Q: What is the target?

A: It is a cold shock domain-containing protein from Chloroflexota, or possibly one domain of it. The structures and outcomes here are all computed predictions, with no laboratory measurement behind them.

Q: The target sequence is: MKTAVSSTTDTAEKDLSFTPPATIQIDPQTGKYLGRMKWFNSRKGYGFIMRGGGEEIFFHKSNTLVDPEQLQEGQWVLYDVEETNKGPEATDVEPYEGDTSLLE

The starting design, a 77-residue helical minibinder, is: PLHLEYEEFKEAVKDEEFRLKIFAEIREIKRRLKGSQRLRQLIREFRRAMLRVVNGGGSEEDYRELYRLRQEILAQV

In silico complex, binder last:
């Protein structure tokens, strides 16, 4: 009888070491988007940020404001969005240094 | 975008909801001018100016610079 409870969101949590953002959020101090690092691959030179609402956005290492090796999986980051011929891309990616307890 | 004279802008920007509206304007301008290096630089300067106002209480000079940068961003379109 209780097996239905264990199958709801556990699979998504097992695939990630952190909870993805529920919604796309904006930092009111900077006007930048908030997201959580999904991964960065140093050999490929790019990664993805989880935006919220199931959306992800690509970023290249040349578009970070810090050494991208310092951006850990699940870390909250700020980013802008640049529309390109290949679709949206995150730019000016940096660690979020604010209070994450209010973020969803 | 709202047209505001400096004194109205100075008071309005103290409100968080208004600051969010300003940033939404800027994101739309960025979307329309994709790839503009000038606009990217102006936005970075605007953010720094906004942080001085929000975090430091803002001198008259800080508010004047913030206003000037907003006007320059709006002039890109």
């Amino acid at each position: 009888m209780k097996t239905a409870v264990s199958s709801t969101t556990d699979t998504a949590e097992k695939d990630l070491s952190f909870t993805p953002p529920a919604t796309i959020q904006i930092d009111p101090q900077t006007g930048k988007y908030l997201g959580r690092m999904k991964w960065f691959n140093s050999r490929k030179g790019y990664g993805f940020i989880m935006r919220g609402g199931g959306e992800e956005i690509f970023f290249h290492k040349s578009n970070t404001l810090v050494d991208p090796e310092q951006l850990q999986e699940g870390q909250w980051v700020l980013y802008d969005v640049e529309e390109t011929n290949k679709g949206p891309e995150a730019t000016d990616v940096e660690p979020y240094e604010g209070d994450t307890s209010l973020l969803e | 975008p709202l047209h505001l004279e400096y004194e109205e802008f100075k008071e309005a920007v103290k409100d968080e909801e208004f600051r969010l509206k300003i940033f939404a304007e800027i994101r739309e301008i960025k979307r329309r001018l994709k790839g503009s290096q000038r606009l990217r630089q102006l936005i970075r300067e605007f953010r720094r100016a906004m942080l001085r106002v929000v975090n430091g209480g803002g001198s008259e000079e800080d508010y004047r610079e913030l206003y000037r940068l907003r006007q320059e961003i709006l002039a890109q379109v």

Where do they meet?

A: The site covers a target loop, I26 to G31, and strand residues K32, Y33 and D80 to E82. The binder faces it with helices 2 and 3. Each step makes substitutions in the incumbent, the best binder so far.

Q: The first step is R to S at position 19 and L to Y at position 20, in helix 2. The arginine grazes target P28, and the leucine rests against it. Is this predicted to be favourable or unfavourable for binding?

A: Strongly unfavourable. Both new residues keep similar contact with P28, but binder F23 loses target Q29. The bulkier tyrosine may disturb how the helix sits.

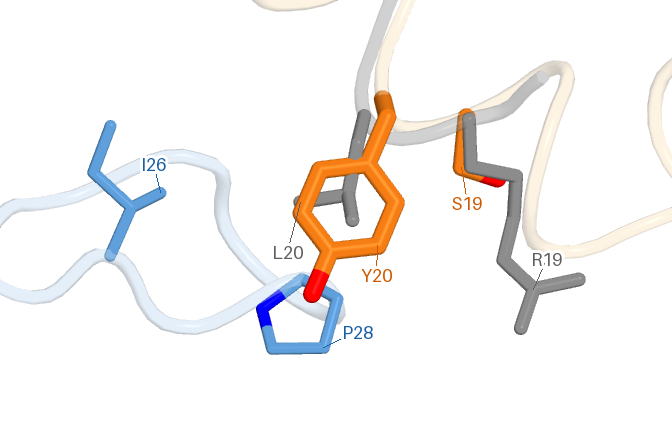
R to S at position 19 and L to Y at position 20 near target I26 and P28, with old side chains gray, new ones orange and target residues blue. In every panel, a dashed line is a polar contact in that particular model; the text follows the consensus of the predictions, so the two can differ.

Q: Next come L to R at position 20 and R to G at position 27. Binder L20 touches target P28, while R27 lies against target I26 and Y33 and hydrogen-bonds to the G31 backbone. Is predicted affinity enhanced?

A: No, greatly diminished, and no reliable pose emerges. Glycine cannot replace arginine's contacts and may also loosen helix 2.

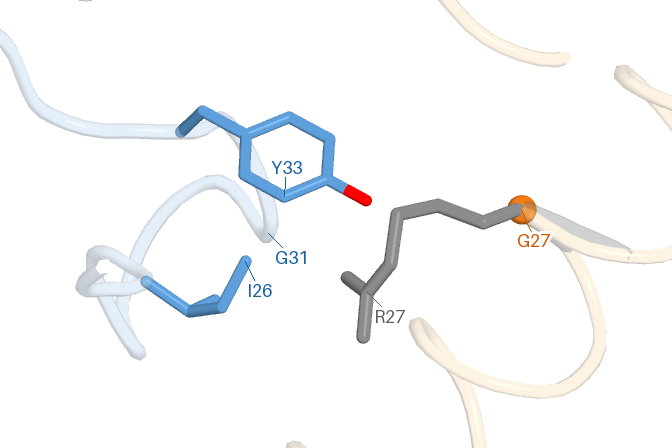
R to G at position 27, overlaid on the incumbent's pose, with target I26, G31 and Y33.

Q: Consider G to N at position 35, a loop residue whose backbone hydrogen-bonds to target E82, and V to E at position 54, which brushes target Q29 from helix 3. Does this raise, lower or preserve modelled binding?

A: It lowers it sharply, leaving the binder's placement uncertain. The loop may need glycine's flexibility, or the new charge may be unwelcome.

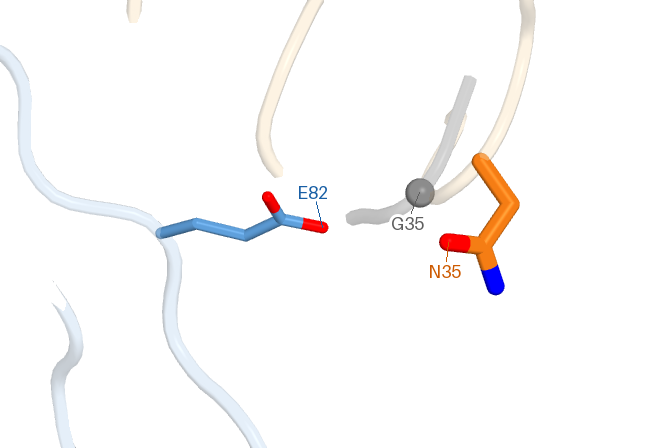
G to N at position 35, with target E82.

Q: Now E to Q at position 16, K to E at position 30 and R to I at position 47. In helix 2, E16 touches target P28 and K30 forms a salt bridge with target E82. In helix 3, R47 bridges to target D80, lies along T30 and K32, and hydrogen-bonds to the T30 backbone. Does the predicted hold strengthen?

A: No, it gets much weaker, with no dependable pose. Removing both positive partners of the target's acidic strand, and putting an acid beside it, probably costs too much.

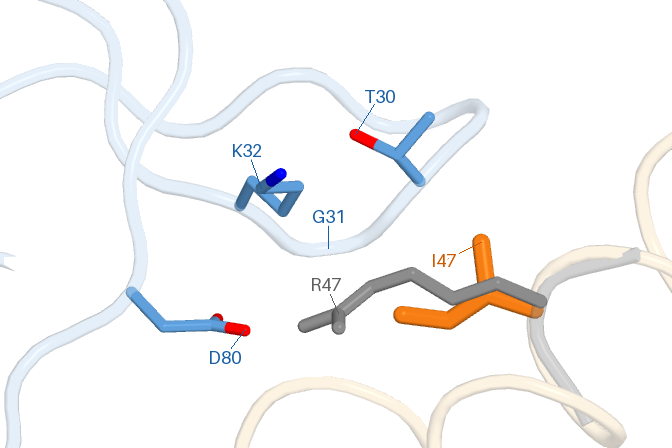
R to I at position 47, overlaid on the incumbent's pose, with target T30, G31, K32 and D80.

Q: Take E to A at position 16 and V to L at position 54. The glutamate leans on target P28, and the valine hardly reaches target Q29. Does this variant lose predicted affinity?

A: No, it gains affinity in the model and becomes the incumbent. Binder L54 now packs against Q29, while A16 only skims P28. Binder R19 gains a hydrogen bond to the P28 backbone and L20 reaches target I26, though G35 loses target E82 and L51 loses Q29. Leucine's longer reach plausibly helps, but either substitution could be responsible.

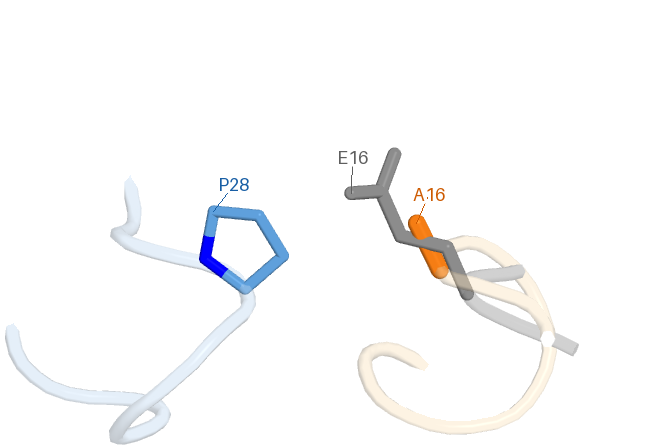
E to A at position 16, with target P28.

Q: What about F to Y at position 23 and D to E at position 62? The phenylalanine, in helix 2, covers target Q29, T30 and G31, while the aspartate, in helix 4, has no lasting target contact. Is the prediction favourable or unfavourable?

A: Favourable, and both are carried forward. Binder Y23 keeps the ring's packing and adds a hydrogen bond to the Q29 backbone, and binder L51 regains Q29. The added hydroxyl is the likelier cause, since E62 stays out of contact, but neither is tested alone.

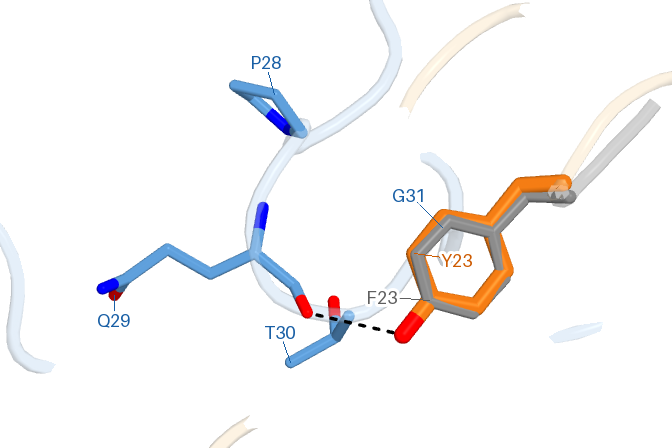
F to Y at position 23, with target P28 to G31.

Q: Then R to E at position 47 and N to A at position 55, both in helix 3. The arginine holds target T30 and D80, though it lies near the similarly charged K32, and the asparagine grazes target Q29. Is computed affinity enhanced?

A: No, it is far lower, and the complex is poorly defined. Glutamate might suit K32, but it would likely repel D80 and cannot donate the bond to T30.

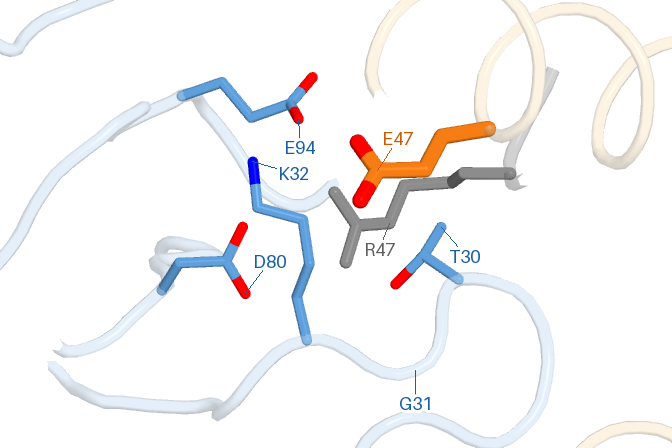
R to E at position 47, with target T30, G31, K32, D80 and E94.

Q: Consider R to K at position 40, R to N at position 44 and N to H at position 55. These helix 3 arginines pair with target E82 and D92 respectively, and the asparagine just reaches target Q29. Is expected binding raised, lowered or preserved?

A: Raised, making this the incumbent. Binder H55 hydrogen-bonds to Q29, K40 only brushes E82, and N44 has no stable contact. Binder R47's charge also no longer sits close to target K32. The two salt bridges seem dispensable, and the new bond or the eased repulsion may explain the gain.

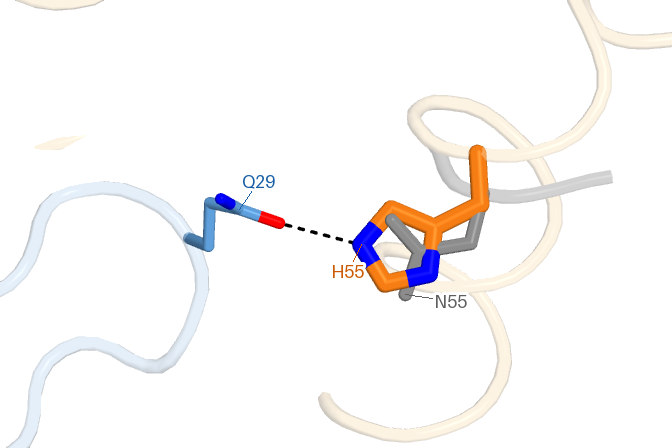
N to H at position 55, with target Q29.

Q: Next are K to N at position 30, R to Q at position 47 and H to L at position 55. The old residues engage target E82, D80 and Q29 respectively. Does this strengthen modelled binding?

A: No, it weakens greatly, and no trustworthy pose remains. Neutral amides cannot form salt bridges, and leucine cannot make histidine's hydrogen bond, so several losses probably add up.

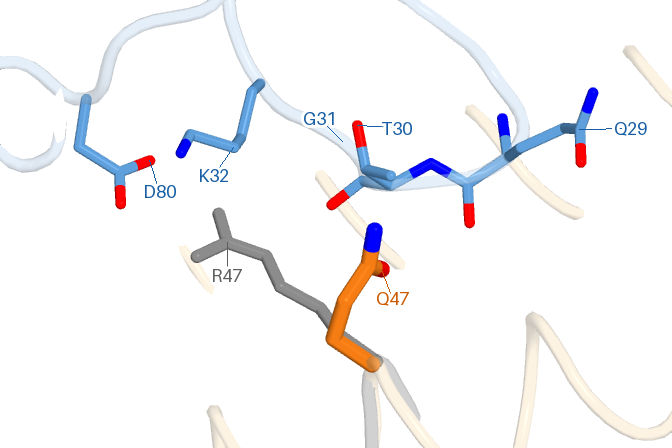
R to Q at position 47, overlaid on the incumbent's pose, with target Q29 to K32 and D80.

Q: Take A to V at position 16, L to M at position 20 and L to R at position 54. The alanine now rests on target P28, binder L20 on target I26 and P28, and binder L54 on target Q29. Is predicted affinity lost?

A: Yes, a great deal. The new side chains touch the same partners, but binder R19 and H55 lose their hydrogen bonds. Binder K30 gains a bridge to target D80, while R47's charge again nears target K32. The larger residues may unsettle the fit around the loop.

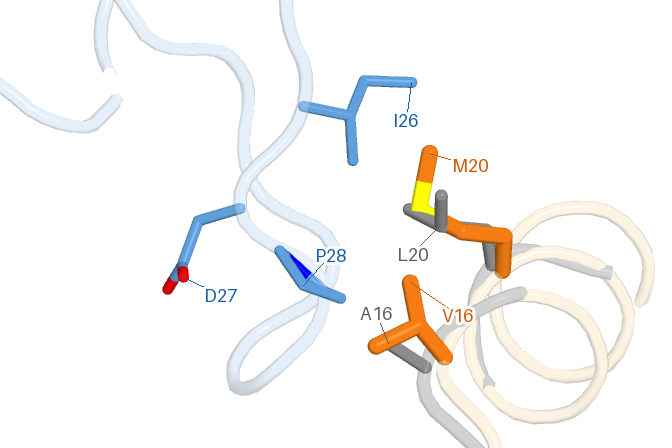
L to M at position 20 and A to V at position 16, with target I26, D27 and P28.

Q: How about K to E at position 40, which skims target E82, and L to M at position 54, which sits against target Q29? Favourable or unfavourable in the model?

A: Very unfavourable. Binder E40 puts a negative charge near E82, and although M54 still meets Q29, binder R19 loses its bond to target P28. Repulsion is a plausible cause, though methionine may contribute.

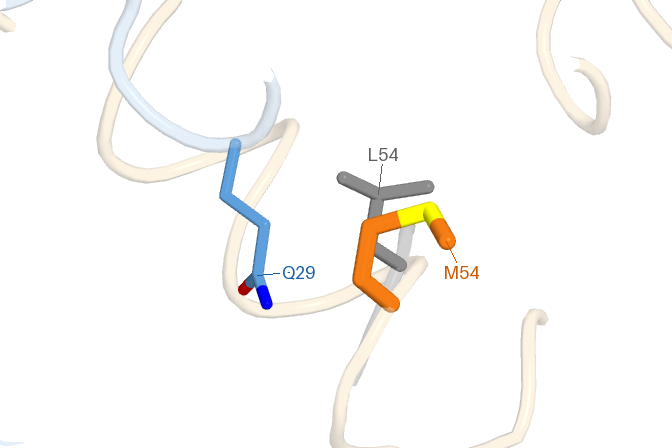
L to M at position 54, with target Q29.

Q: Now R to Y at position 19 and R to H at position 47. The first arginine bonds to the target's P28 backbone, and the second to target T30 and D80. Is predicted affinity enhanced?

A: No, much diminished, with no clear placement. Histidine is shorter and mostly uncharged, so it probably cannot span T30 and D80, and tyrosine may miss the P28 bond.

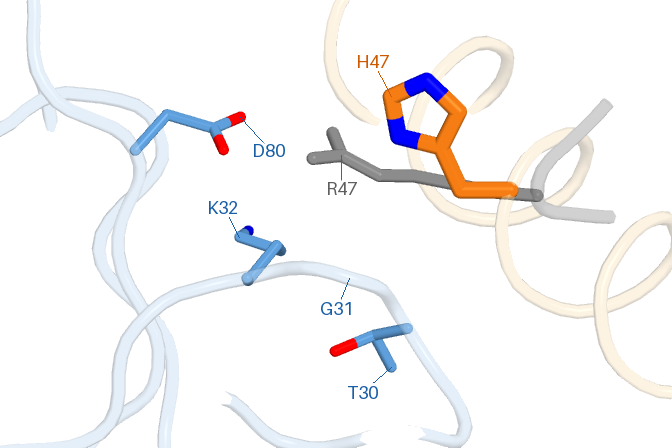
R to H at position 47, with target T30, G31, K32 and D80.

Q: Consider R to G at position 19, E to D at position 60 and R to H at position 70. Only the first has a regular target contact, at P28; the others lie in helix 4. Does computed binding rise, fall or hold?

A: It falls steeply, and the pose is unreliable. Glycine removes the side chain that bonds to P28 and may destabilise helix 2, though the other substitutions could affect the fold.

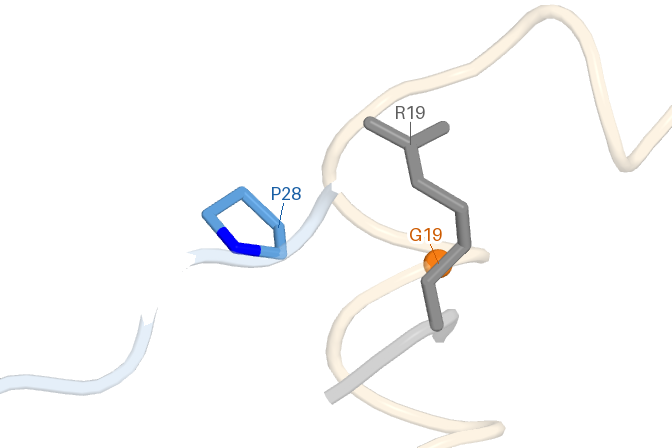
R to G at position 19, with target P28.

Q: Then K to N at position 30, the partner of target E82, and L to K at position 54, which leans on target Q29. Do they tighten the predicted grip?

A: No, it becomes far looser, without a settled pose. Asparagine gives up the salt bridge, and lysine puts a charge where a nonpolar side chain seems preferred. Either could account for it.

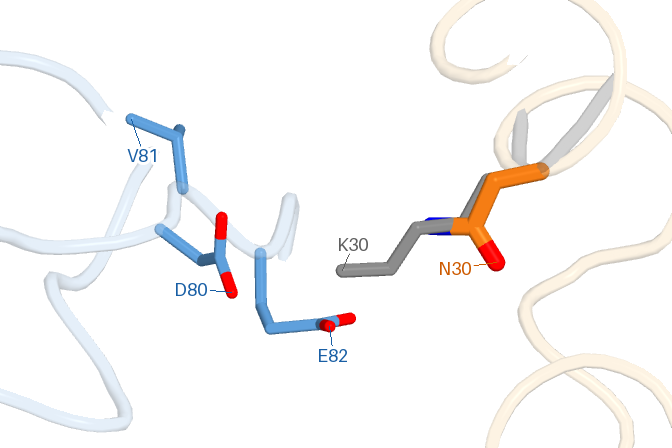
K to N at position 30, overlaid on the incumbent's pose, with target D80, V81 and E82.

Q: Take L to M at position 20, against target I26 and P28, with R to E at position 47, against target T30, K32 and D80. Does this variant lose modelled affinity?

A: Yes, heavily, and its contacts cannot be read with confidence. As before, reversing the charge beside D80 is the likely problem.

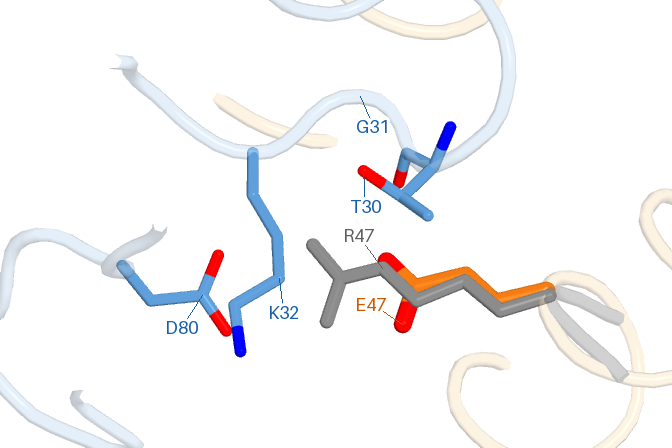
R to E at position 47, overlaid on the incumbent's pose, with target T30, G31, K32 and D80.

Q: Next are Y to L at position 23 and R to H at position 47. The tyrosine covers target Q29 to G31 and bonds to the Q29 backbone, while the arginine links target T30 and D80. Is the expected effect favourable or unfavourable?

A: Highly unfavourable, with no convincing pose. Leucine lacks both ring and hydroxyl, so with the arginine also gone, the binder probably loses its hold around T30.

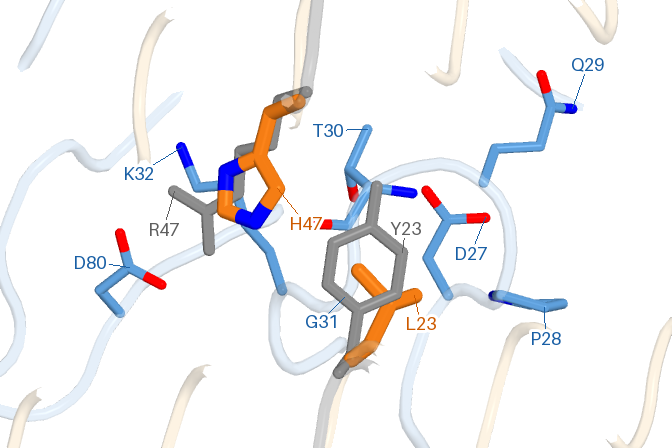
Y to L at position 23 and R to H at position 47, overlaid on the incumbent's pose, with target D27 to K32 and D80.

Q: What of R to M at position 27 and L to M at position 54? The arginine bonds to the target's G31 backbone and lies on Y33, and the leucine touches target Q29. Is computed affinity enhanced?

A: No, sharply diminished. Binder M27 merely grazes target D80, while M54 keeps Q29. Binder R19 and H55 lose their hydrogen bonds, K30 gains a bridge to D80, and R47's charge approaches target K32. A long side chain without arginine's polar tip seems insufficient at 27, though M54 may share the blame.

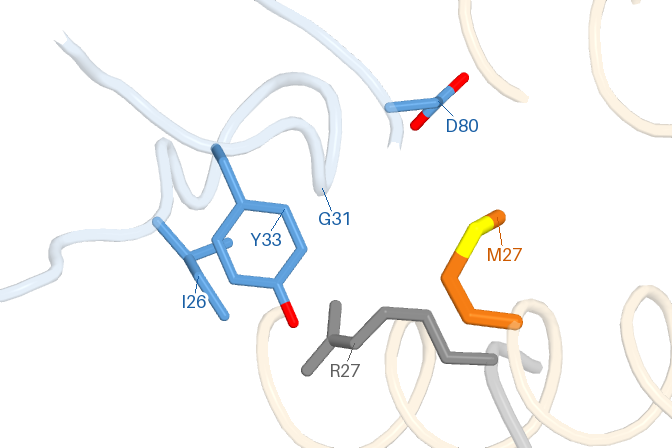
R to M at position 27, with target I26, G31, Y33 and D80.

Q: Consider K to V at position 30, which pairs with target E82, and L to N at position 54, which rests on target Q29. Does this raise, lower or preserve predicted binding?

A: It lowers it greatly, and the binder shifts. Its V30 has no lasting contact, and although N54 touches and hydrogen-bonds to Q29, R19 and H55 lose their bonds and L51 leaves target T30. The new bond apparently cannot repay these losses and the missing salt bridge.

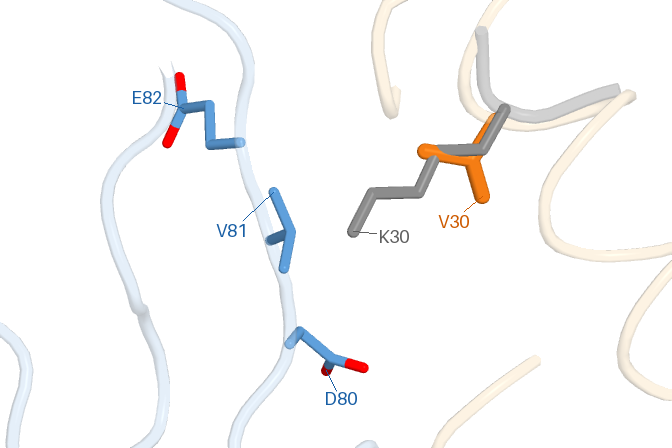
K to V at position 30, with target D80, V81 and E82.

Q: Now Y to R at position 23 and L to I at position 51, the latter in helix 3. Both old residues contact target Q29 and T30, and the tyrosine also covers G31. Does the modelled hold strengthen?

A: No, it is much weaker, and the arrangement is uncertain. Flexible arginine may be a poor substitute for the ring, and isoleucine's branching near the backbone may spoil the packing.

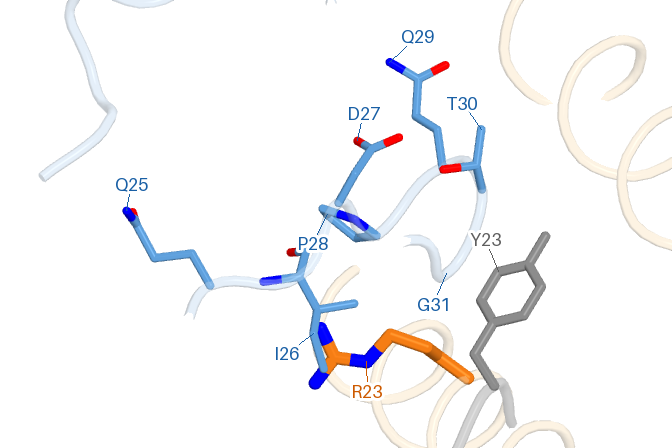
Y to R at position 23, overlaid on the incumbent's pose, with target Q25 to G31.

Q: Which design is best overall?

A: The incumbent from the eighth step, which is predicted to bind far better than the start and has a confidently modelled interface. It carries A16, Y23, K40, N44, L54, H55 and E62. Its sequence is: PLHLEYEEFKEAVKDAEFRLKIYAEIREIKRRLKGSQRLKQLINEFRRAMLRVLHGGGSEEEYRELYRLRQEILAQV

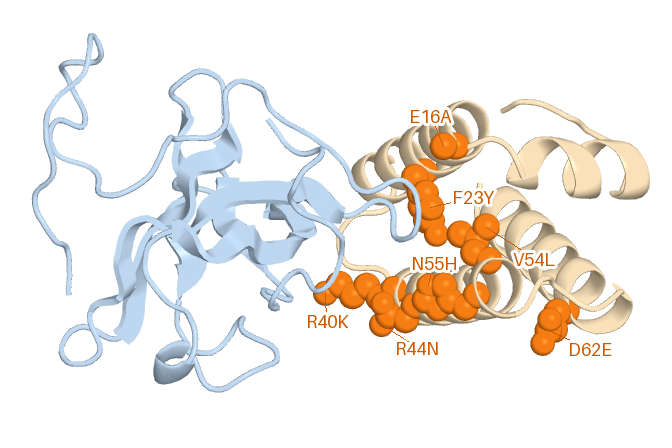
The final complex, with the target pale blue, the binder pale orange and side chains that differ from the start as orange spheres.

Q: So what does this target want from a binder?

A: The predictions favour a binder that wraps the target's I26 to G31 loop and hydrogen-bonds to its backbone. Binder R19, Y23, R47 and R27 supply those bonds to target P28, Q29, T30 and G31 respectively. Around them, the preferred design has a small alanine at 16, leucines at 20, 51 and 54 for packing, and a histidine at 55 bonding to target Q29. Positive side chains at binder positions 30 and 47 meet target E82 and D80, whereas the arginines at 40 and 44 appear expendable.

The predictions disfavour acids facing that acidic strand, loss of the backbone-bonding side chains, and replacement of the interface leucines, even by similar residues. Every variant lacking binder R47 or K30 fares far worse. Since substitutions always come in groups, each single-position preference remains an inference.